A tryptophan sits on a helix at the site discussed here, among small polar residues and an aspartate. The target was a RelE/ParE family toxin from a type II toxin-antitoxin system of Lysobacter, possibly just one domain of it, and the binder was a 118-residue nanobody. Everything said about structure and binding comes from computed predictions, with nothing measured.

Target sequence: MIRFAPRAVADLEALHAYLSRHAGYVRADHELASLVDWCGSFSIFPHRGTLRDDVLPGLRVAHHRERTAVALRVDEAHARVAILAVYPRGRDVDAALQTIGA

Starting nanobody: QVQLQESGGGLVQAGGSLRLSCAASGTSSRIGFAGWYRQAPGKERELVAGILSDGSTLYADSVKSRFTISRDNAKNTVYLQMNSLKPEDTAVYYCAADLRYSPTEVYWGQGTQVTVSS

Predicted structure:
Amino acid sequence: MIRFAPRAVADLEALHAYLSRHAGYVRADHELASLVDWCGSFSIFPHRGTLRDDVLPGLRVAHHRERTAVALRVDEAHARVAILAVYPRGRDVDAALQTIGA
Amino acid sequence: QVQLQESGGGLVQAGGSLRLSCAASGTSSRIGFAGWYRQAPGKERELVAGILSDGSTLYADSVKSRFTISRDNAKNTVYLQMNSLKPEDTAVYYCAADLRYSPTEVYWGQGTQVTVSS
């Protein structure tokens, strides 16, 4: 089961708006569908990305197509994935992670 | 009612081959990502192989080079080709998949038995 935190939903909405302005709605819809599907795959392929237990216990950061970073937590015991934030290309992820949190 | 139906399991001698199928029904949506898990008696369920929407694949080290996951989008079906089977591969094999327009739900099949005799 995958869930999106309110922050992640807002991030996805902002990303979609940005892509729509620069690449059009068709491309933006396709890119978001690809990103969301890839996020969901962590429910069955959880051992990807970089562990950031230093920021939040169980936190992982993974990059979709070497562009978009996603902060997520995986509860392997319960097959649960929580998407906490989505960071567009060019964002200082380490700095952004300091605001994610407990 | 979305359903995943596994087929192709059975009894085979060591060194033999089997091909498992997992077909999605009850939906017009295509499979997004999919994977095969297995569970032997008294053991925890483990990932065997996975395939993403873009066609990229992942394999457990224990099956690498012997098993191949693939998909046929026209038939909405995922396959696991299992070659050079060993008694250690004996397990119930489960298919898991999402649908492209409902990525928050993962569906599981009921499982198919694979038994490899020595």
């Amino acid at each position: 089961m995958i869930r999106f935190a309110p922050r992640a939903v807002a991030d996805l909405e902002a990303l979609h708006a940005y892509l729509s302005r620069h690449a059009g709605y068709v491309r933006a819809d396709h890119e978001l569908a690809s990103l969301v599907d890839w996020c969901g795959s962590f429910s069955i392929f959880p051992h990807r990305g970089t562990l950031r237990d230093d920021v939040l216990p169980g936190l992982r950061v993974a990059h979709h197509r070497e562009r978009t970073a996603v902060a997520l937590r995986v509860d392997e015991a319960h097959a649960r994935v929580a998407i906490l934030a989505v960071y567009p290309r060019g964002r200082d992820v380490d700095a952004a992670l300091q605001t994610i949190g407990a | 009612q979305v359903q995943l139906q596994e087929s192709g399991g059975g009894l085979v001698q060591a060194g033999g081959s089997l091909r498992l199928s997992c077909a999605a029904s009850g939906t017009s949506s295509r499979i997004g990502f999919a994977g095969w898990y297995r569970q032997a008696p008294g053991k925890e369920r483990e990932l065997v192989a996975g395939i993403l929407s873009d066609g990229s694949t992942l394999y457990a080290d224990s099956v690498k080079s012997r098993f191949t996951i693939s998909r046929d989008n026209a038939k909405n079906t995922v396959y696991l080709q299992m070659n050079s089977l060993k008694p250690e591969d004996t397990a119930v094999y489960y298919c898991a998949a999402d649908l492209r327009y409902s990525p928050t739900e993962v569906y599981w099949g009921q499982g198919t038995q694979v038994t490899v005799s020595s």

Numbering runs sequentially along each chain and follows no antibody scheme. Substitutions were always in the binder, each design being built on the running best.

## Design 1: position 33

F33->N changed CDR1 of the starting nanobody, which had no reliable pose from which to read contacts. Once it was introduced, the predicted interaction strengthened greatly, and this became the running best. N33 hydrogen-bonded to the backbone of target D37 and packed against target S41. A short amide probably suited this polar stretch of helix better than a bulky ring.

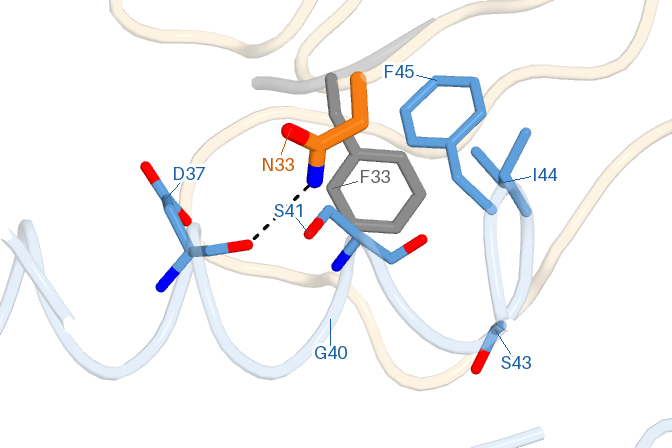
F33->N beside target D37, S41 and I44, with the old side chain gray, the new one orange and target residues blue. Only one of the repeated predictions is pictured each time, with dashes for its possible hydrogen bonds; the text counts only contacts that most of the models share.

## Design 2: positions 97 and 103

A97->L/P103->I altered CDR3, where A97 grazed target I44 and P103 lay against target V36 and G40. Relative to the running best, the pair seemed to leave predicted complex formation unaffected, and it was not kept. L97 still only grazed I44. I103 added target I2, F4 and D37 to its contacts, but binder T104 lost its packing on I2, so the gain may have been offset.

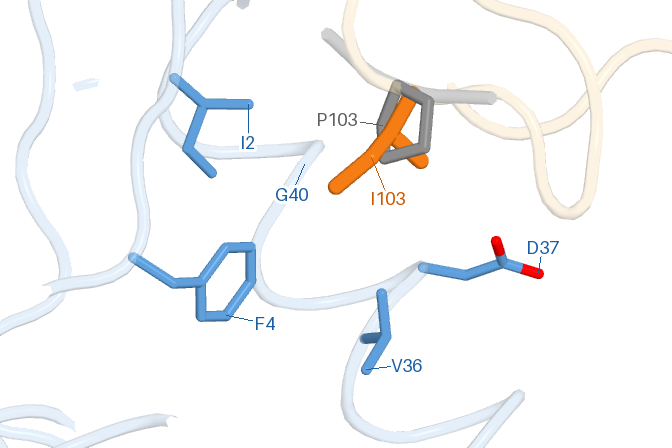
P103->I with target I2, F4, V36, D37 and G40.

## Design 3: positions 33 and 54

N33->Q/D54->A lengthened the amide that met target D37 and S41, and removed a CDR2 carboxylate lying at the edge of target R65. The modelled interface afterwards was plausibly far less stable, so the pair was dropped. No dependable pose remained. Glutamine may have been too long for the backbone hydrogen bond, though losing the acid could also have been responsible.

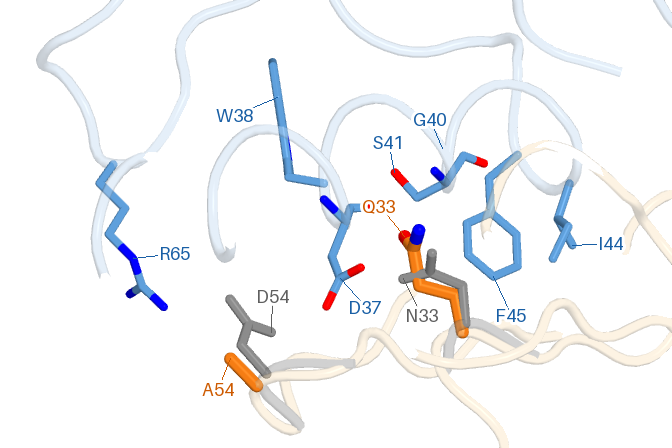
N33->Q/D54->A laid onto the earlier pose, near target D37, S41 and R65.

## Design 4: position 100

Next came R100->W, at a CDR3 arginine that formed a salt bridge with target D37. Predicted binding was diminished by it, and R100 stayed. The tryptophan only brushed D37. Its neutral ring could not replace the charge pairing, which was the likely cost.

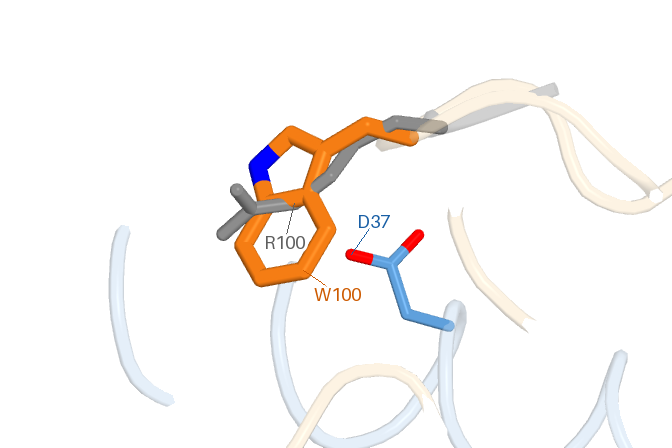
R100->W next to target D37.

## Design 5: position 51

I51->V shortened a CDR2 residue in marginal contact with target F45. With it in place, the computed interaction persisted essentially unaltered, and the running best stood. Valine was just as marginal, suggesting that the missing methyl group did little at the interface.

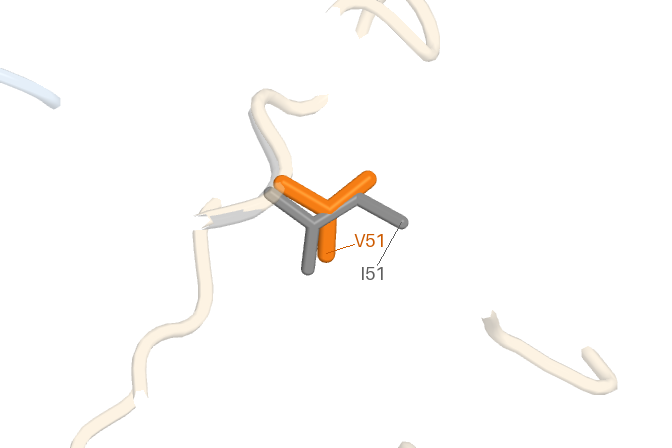
I51->V, with no target residue close enough to draw.

## Design 6: positions 54 and 101

D54->T/Y101->Q replaced the aspartate near target R65 and a CDR3 tyrosine that packed on target A33 and D37, its backbone hydrogen-bonding to D37. Against the running best, the pair seemed to disfavor complex formation in the prediction, and it was discarded. The nanobody took a different pose, in which neither new residue held a steady contact. Either substitution could have caused the move.

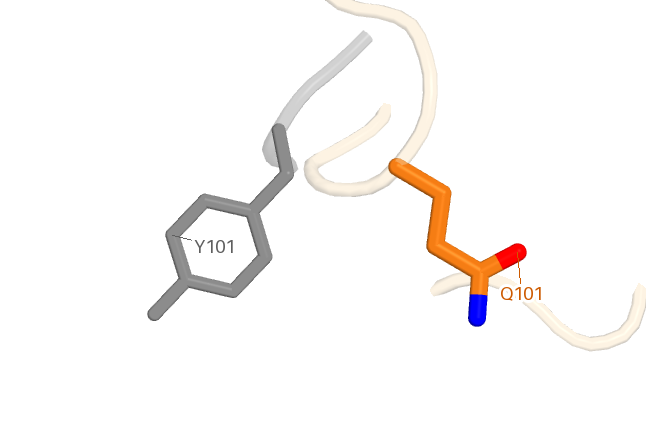
Y101->Q, with the old binder laid onto the new pose and no target residue within drawing range.

## Design 7: position 58

L58->N put an amide in CDR2 where leucine had rested on target F45. The predicted interface was plausibly much less stable afterwards, and leucine was retained. N58 made no lasting contact with the target. The phenyl ring of F45 probably needed a nonpolar partner, and asparagine is a poor one.

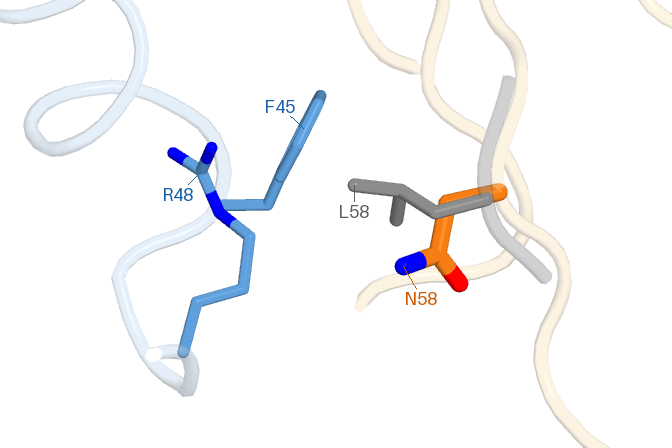
L58->N with target F45 and R48.

## Design 8: positions 52 and 56

L52->S/S56->E changed two CDR2 residues: L52 packed on target S41 and F45, while S56 had no steady contact. Predicted binding was enhanced, and this became the running best.

E56 hydrogen-bonded to target W38 and both packed against and formed a salt bridge with target R48. S52 only skimmed target W38, S41 and F45. Elsewhere, binder D54 gained a hydrogen bond to target H64 and binder L58 reached R48, while binder P103 left target G40. Glutamate's reach and charge offered an obvious explanation, but the smaller serine may have made room, and neither was tried alone.

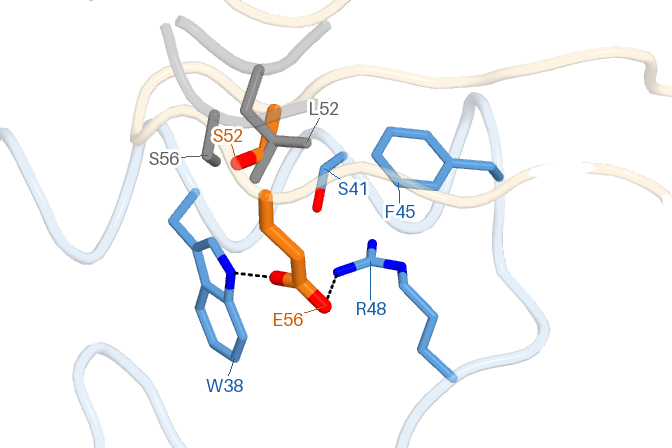
L52->S/S56->E among target W38, S41, F45 and R48.

## Design 9: positions 98 and 99

D98->Q/L99->F went into CDR3, where D98 packed on target I44 and L99 had no regular partner. After both were introduced, the modelled interaction stayed about the same, and neither was kept. Q98 retained I44, packed on target G40 and hydrogen-bonded to its backbone. F99 found no partner either, so its larger surface apparently went unused.

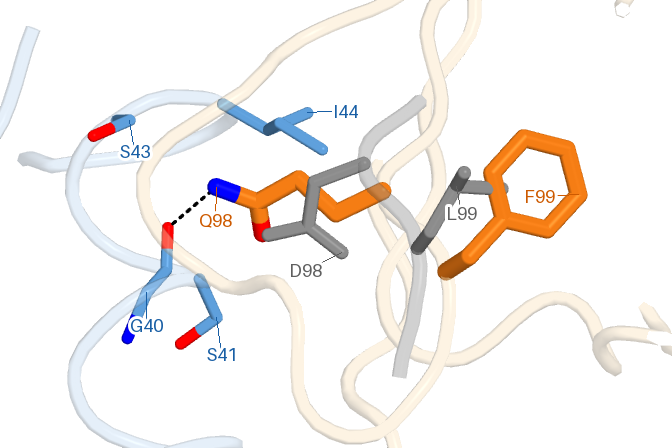
D98->Q/L99->F near target G40, S41, S43 and I44.

## Design 10: positions 98 and 105

D98->Q/E105->K again replaced the aspartate on target I44, this time reversing a CDR3 charge that had no steady target contact. Predicted complex formation seemed unaffected, leaving the running best in place. Q98 made the same contacts as in design 9, binder S52 packed on target F45, and binder S53 hydrogen-bonded to target D37. K105 remained unengaged, probably explaining why the reversal was tolerated.

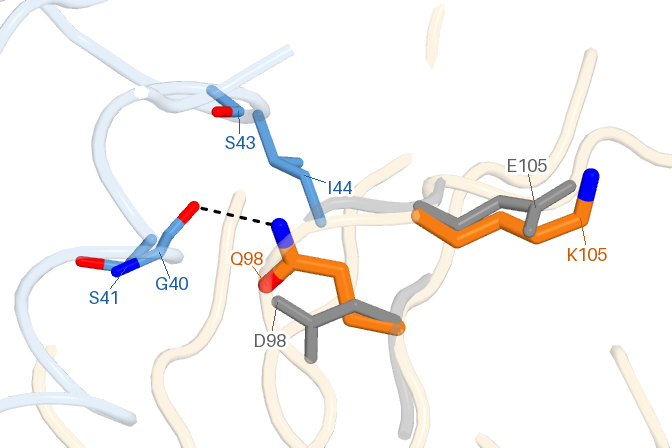
D98->Q/E105->K near target G40, S41, S43 and I44.

## Design 11: position 98

D98->Q was then made alone, at the same contact with target I44. The computed interface was plausibly as stable as before, and D98 stayed. The glutamine's contacts with target G40 and I44 reappeared, as did the bond from binder S53 to target D37. Why these additions brought no benefit was not evident from the contacts. The result also suggested that L99->F and E105->K had each been roughly neutral.

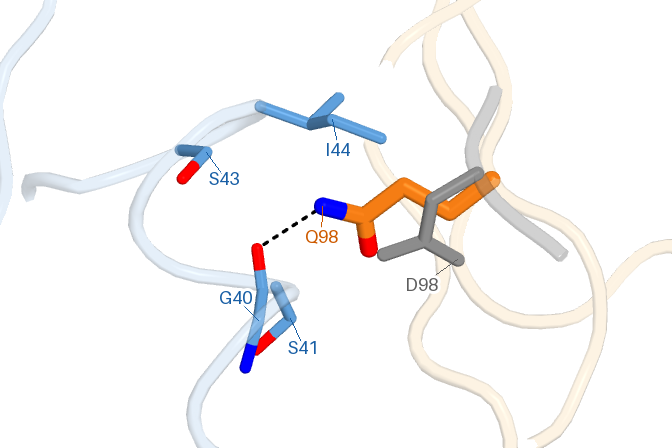
D98->Q with target G40, S41, S43 and I44.

## Design 12: positions 52 and 98

S52->P/D98->E replaced the serine skimming target W38, S41 and F45, and lengthened the acid on target I44. Predicted binding was sharply diminished, and the pair was dropped. P52 packed on F45 and E98 on target G40 and I44, with binder Y37 and P103 also gaining packing. However, binder E56 lost all its interactions with target W38 and R48. Proline may have distorted CDR2 and pulled E56 away, although a role for E98 could not be excluded.

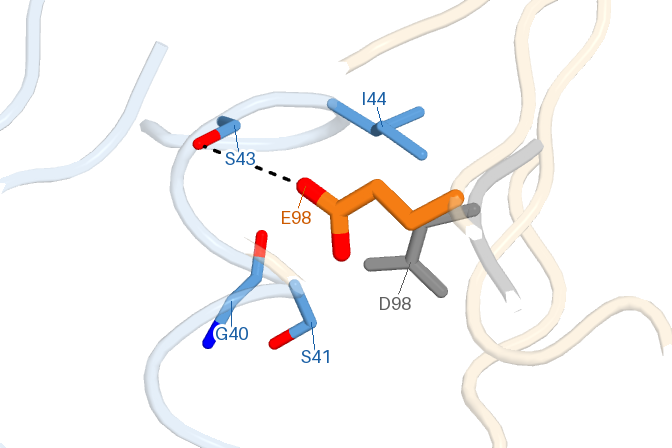
D98->E with target G40, S41, S43 and I44.

## Design 13: positions 50 and 104

G50->P/T104->V changed a CDR2 glycine grazing target F45 and a CDR3 threonine lightly touching target M1 and I2. Once the pair was introduced, the predicted interaction weakened, so it was not carried forward. P50 and binder S52 packed on F45, binder P103 regained target G40, and V104 touched as lightly as threonine had. Binder V106 lost its packing on target I44. That loss or backbone strain from proline might have outweighed the gains.

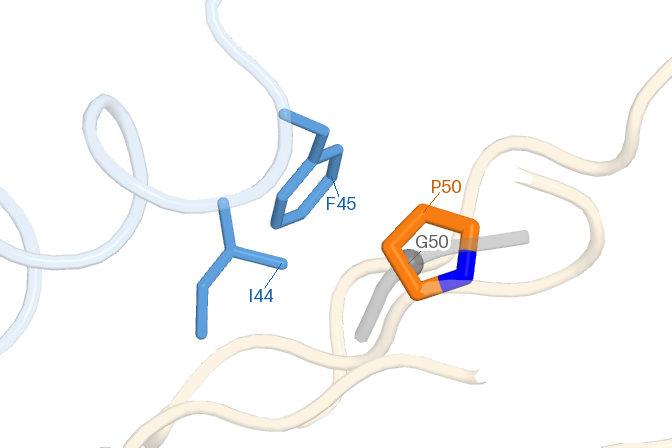
G50->P beside target I44 and F45.

## Design 14: position 54

D54->W replaced an aspartate that by now hydrogen-bonded to target S34 and H64 and formed a salt bridge with target R65. Relative to the running best, it seemed to strongly disfavor predicted complex formation, and D54 was retained. W54 packed on target W38, and binder P103 on target G40, but the polar network was gone. Aromatic packing was apparently a poor trade for a small acid. The alanine and threonine variants fitted that reading, though both had carried a second substitution.

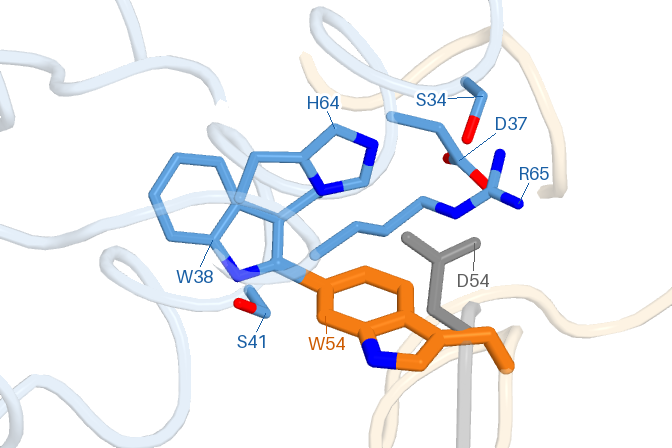
D54->W among target S34, W38, H64 and R65.

## Design 15: positions 57 and 101

T57->V/Y101->G changed a CDR2 threonine without steady contact and removed the ring that packed on target A33 and D37. The modelled interface afterwards was plausibly more stable, and this became the running best. G101 kept tyrosine's backbone hydrogen bond to D37, while V57 stayed unengaged.

The contacts did not explain the gain. Glycine may have let CDR3 settle more comfortably, or valine may have steadied the nanobody's own strand. The ring was dispensable here, so its loss need not have caused the decline in design 6.

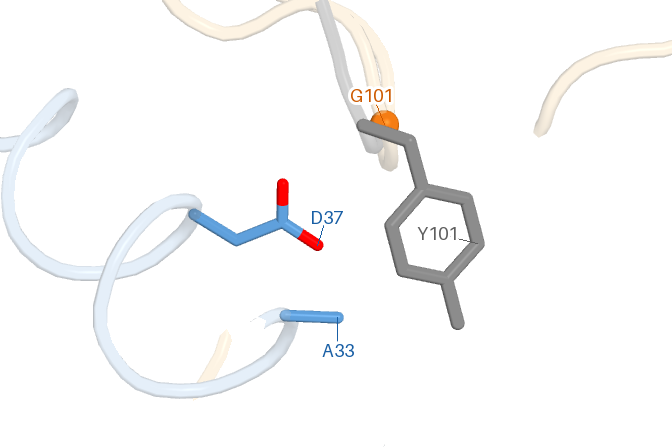
Y101->G with target A33 and D37.

## Design 16: positions 35 and 97

G35->R/A97->G altered small residues in CDR1 and CDR3 that both grazed target I44. Predicted binding was greatly diminished, and the pair was discarded. R35 hydrogen-bonded to target S43 and packed on I44, while G97 lost contact and the pose shifted. Binder E56 and P103 picked up some packing, but three contacts disappeared: binder Y37 with the I44 backbone, binder L47 with target F45, and binder D54 with target H64. Arginine's bulk may have wedged the partners apart, though A97->G was not tested separately.

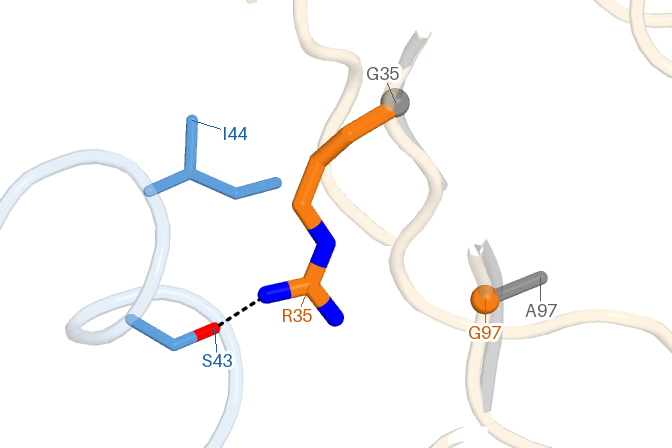
G35->R/A97->G near target S43 and I44, with the old binder laid onto the new pose.

## The overall best

Design 15 was the best overall, carrying F33->N/L52->S/S56->E/T57->V/Y101->G. Its predicted binding was far better than the start's, with a confidently modelled interface.

Final nanobody: QVQLQESGGGLVQAGGSLRLSCAASGTSSRIGNAGWYRQAPGKERELVAGISSDGEVLYADSVKSRFTISRDNAKNTVYLQMNSLKPEDTAVYYCAADLRGSPTEVYWGQGTQVTVSS

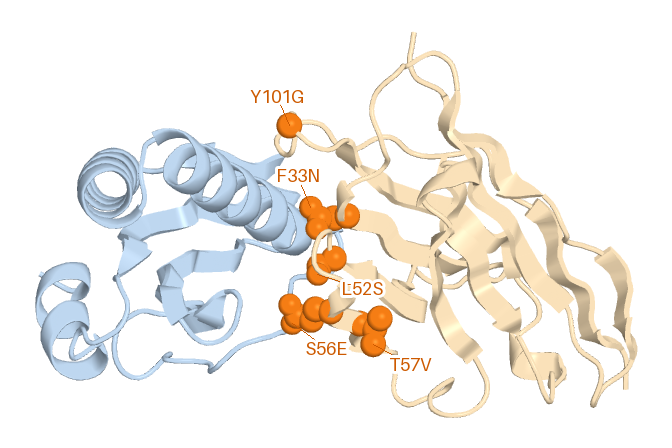
The whole final complex, with the target pale blue, the binder pale orange and side chains that differ from the start as orange spheres.

## What the target wants

The predictions favored a short amide at binder position 33, against the backbone of target D37 and the neighboring S41. They also favored arginine over tryptophan at binder position 100, which had paired with D37. At binder position 101, a backbone hydrogen bond to D37 needed no side chain.

In CDR2, the favored arrangement had two acids: a short one at position 54 for target H64 and R65, and a longer one at 56 for target W38 and R48, accompanied by serine at 52. Target F45 was best served by nonpolar partners, binder L58 and framework L47. Framework Y37 bonded to the backbone of target I44, while binder V106 packed on I44, P103 on target V36 and D37, and T104 on target I2.

The predictions argued against removing the acid at binder position 54 or putting a polar residue at 58. Proline at 50 or 52 and arginine at 35 were also suspect, though each was seen only in a pair. Extra contacts at 98 or 103 brought no predicted gain, and designs that added packing while breaking the CDR2 polar contacts fared much worse.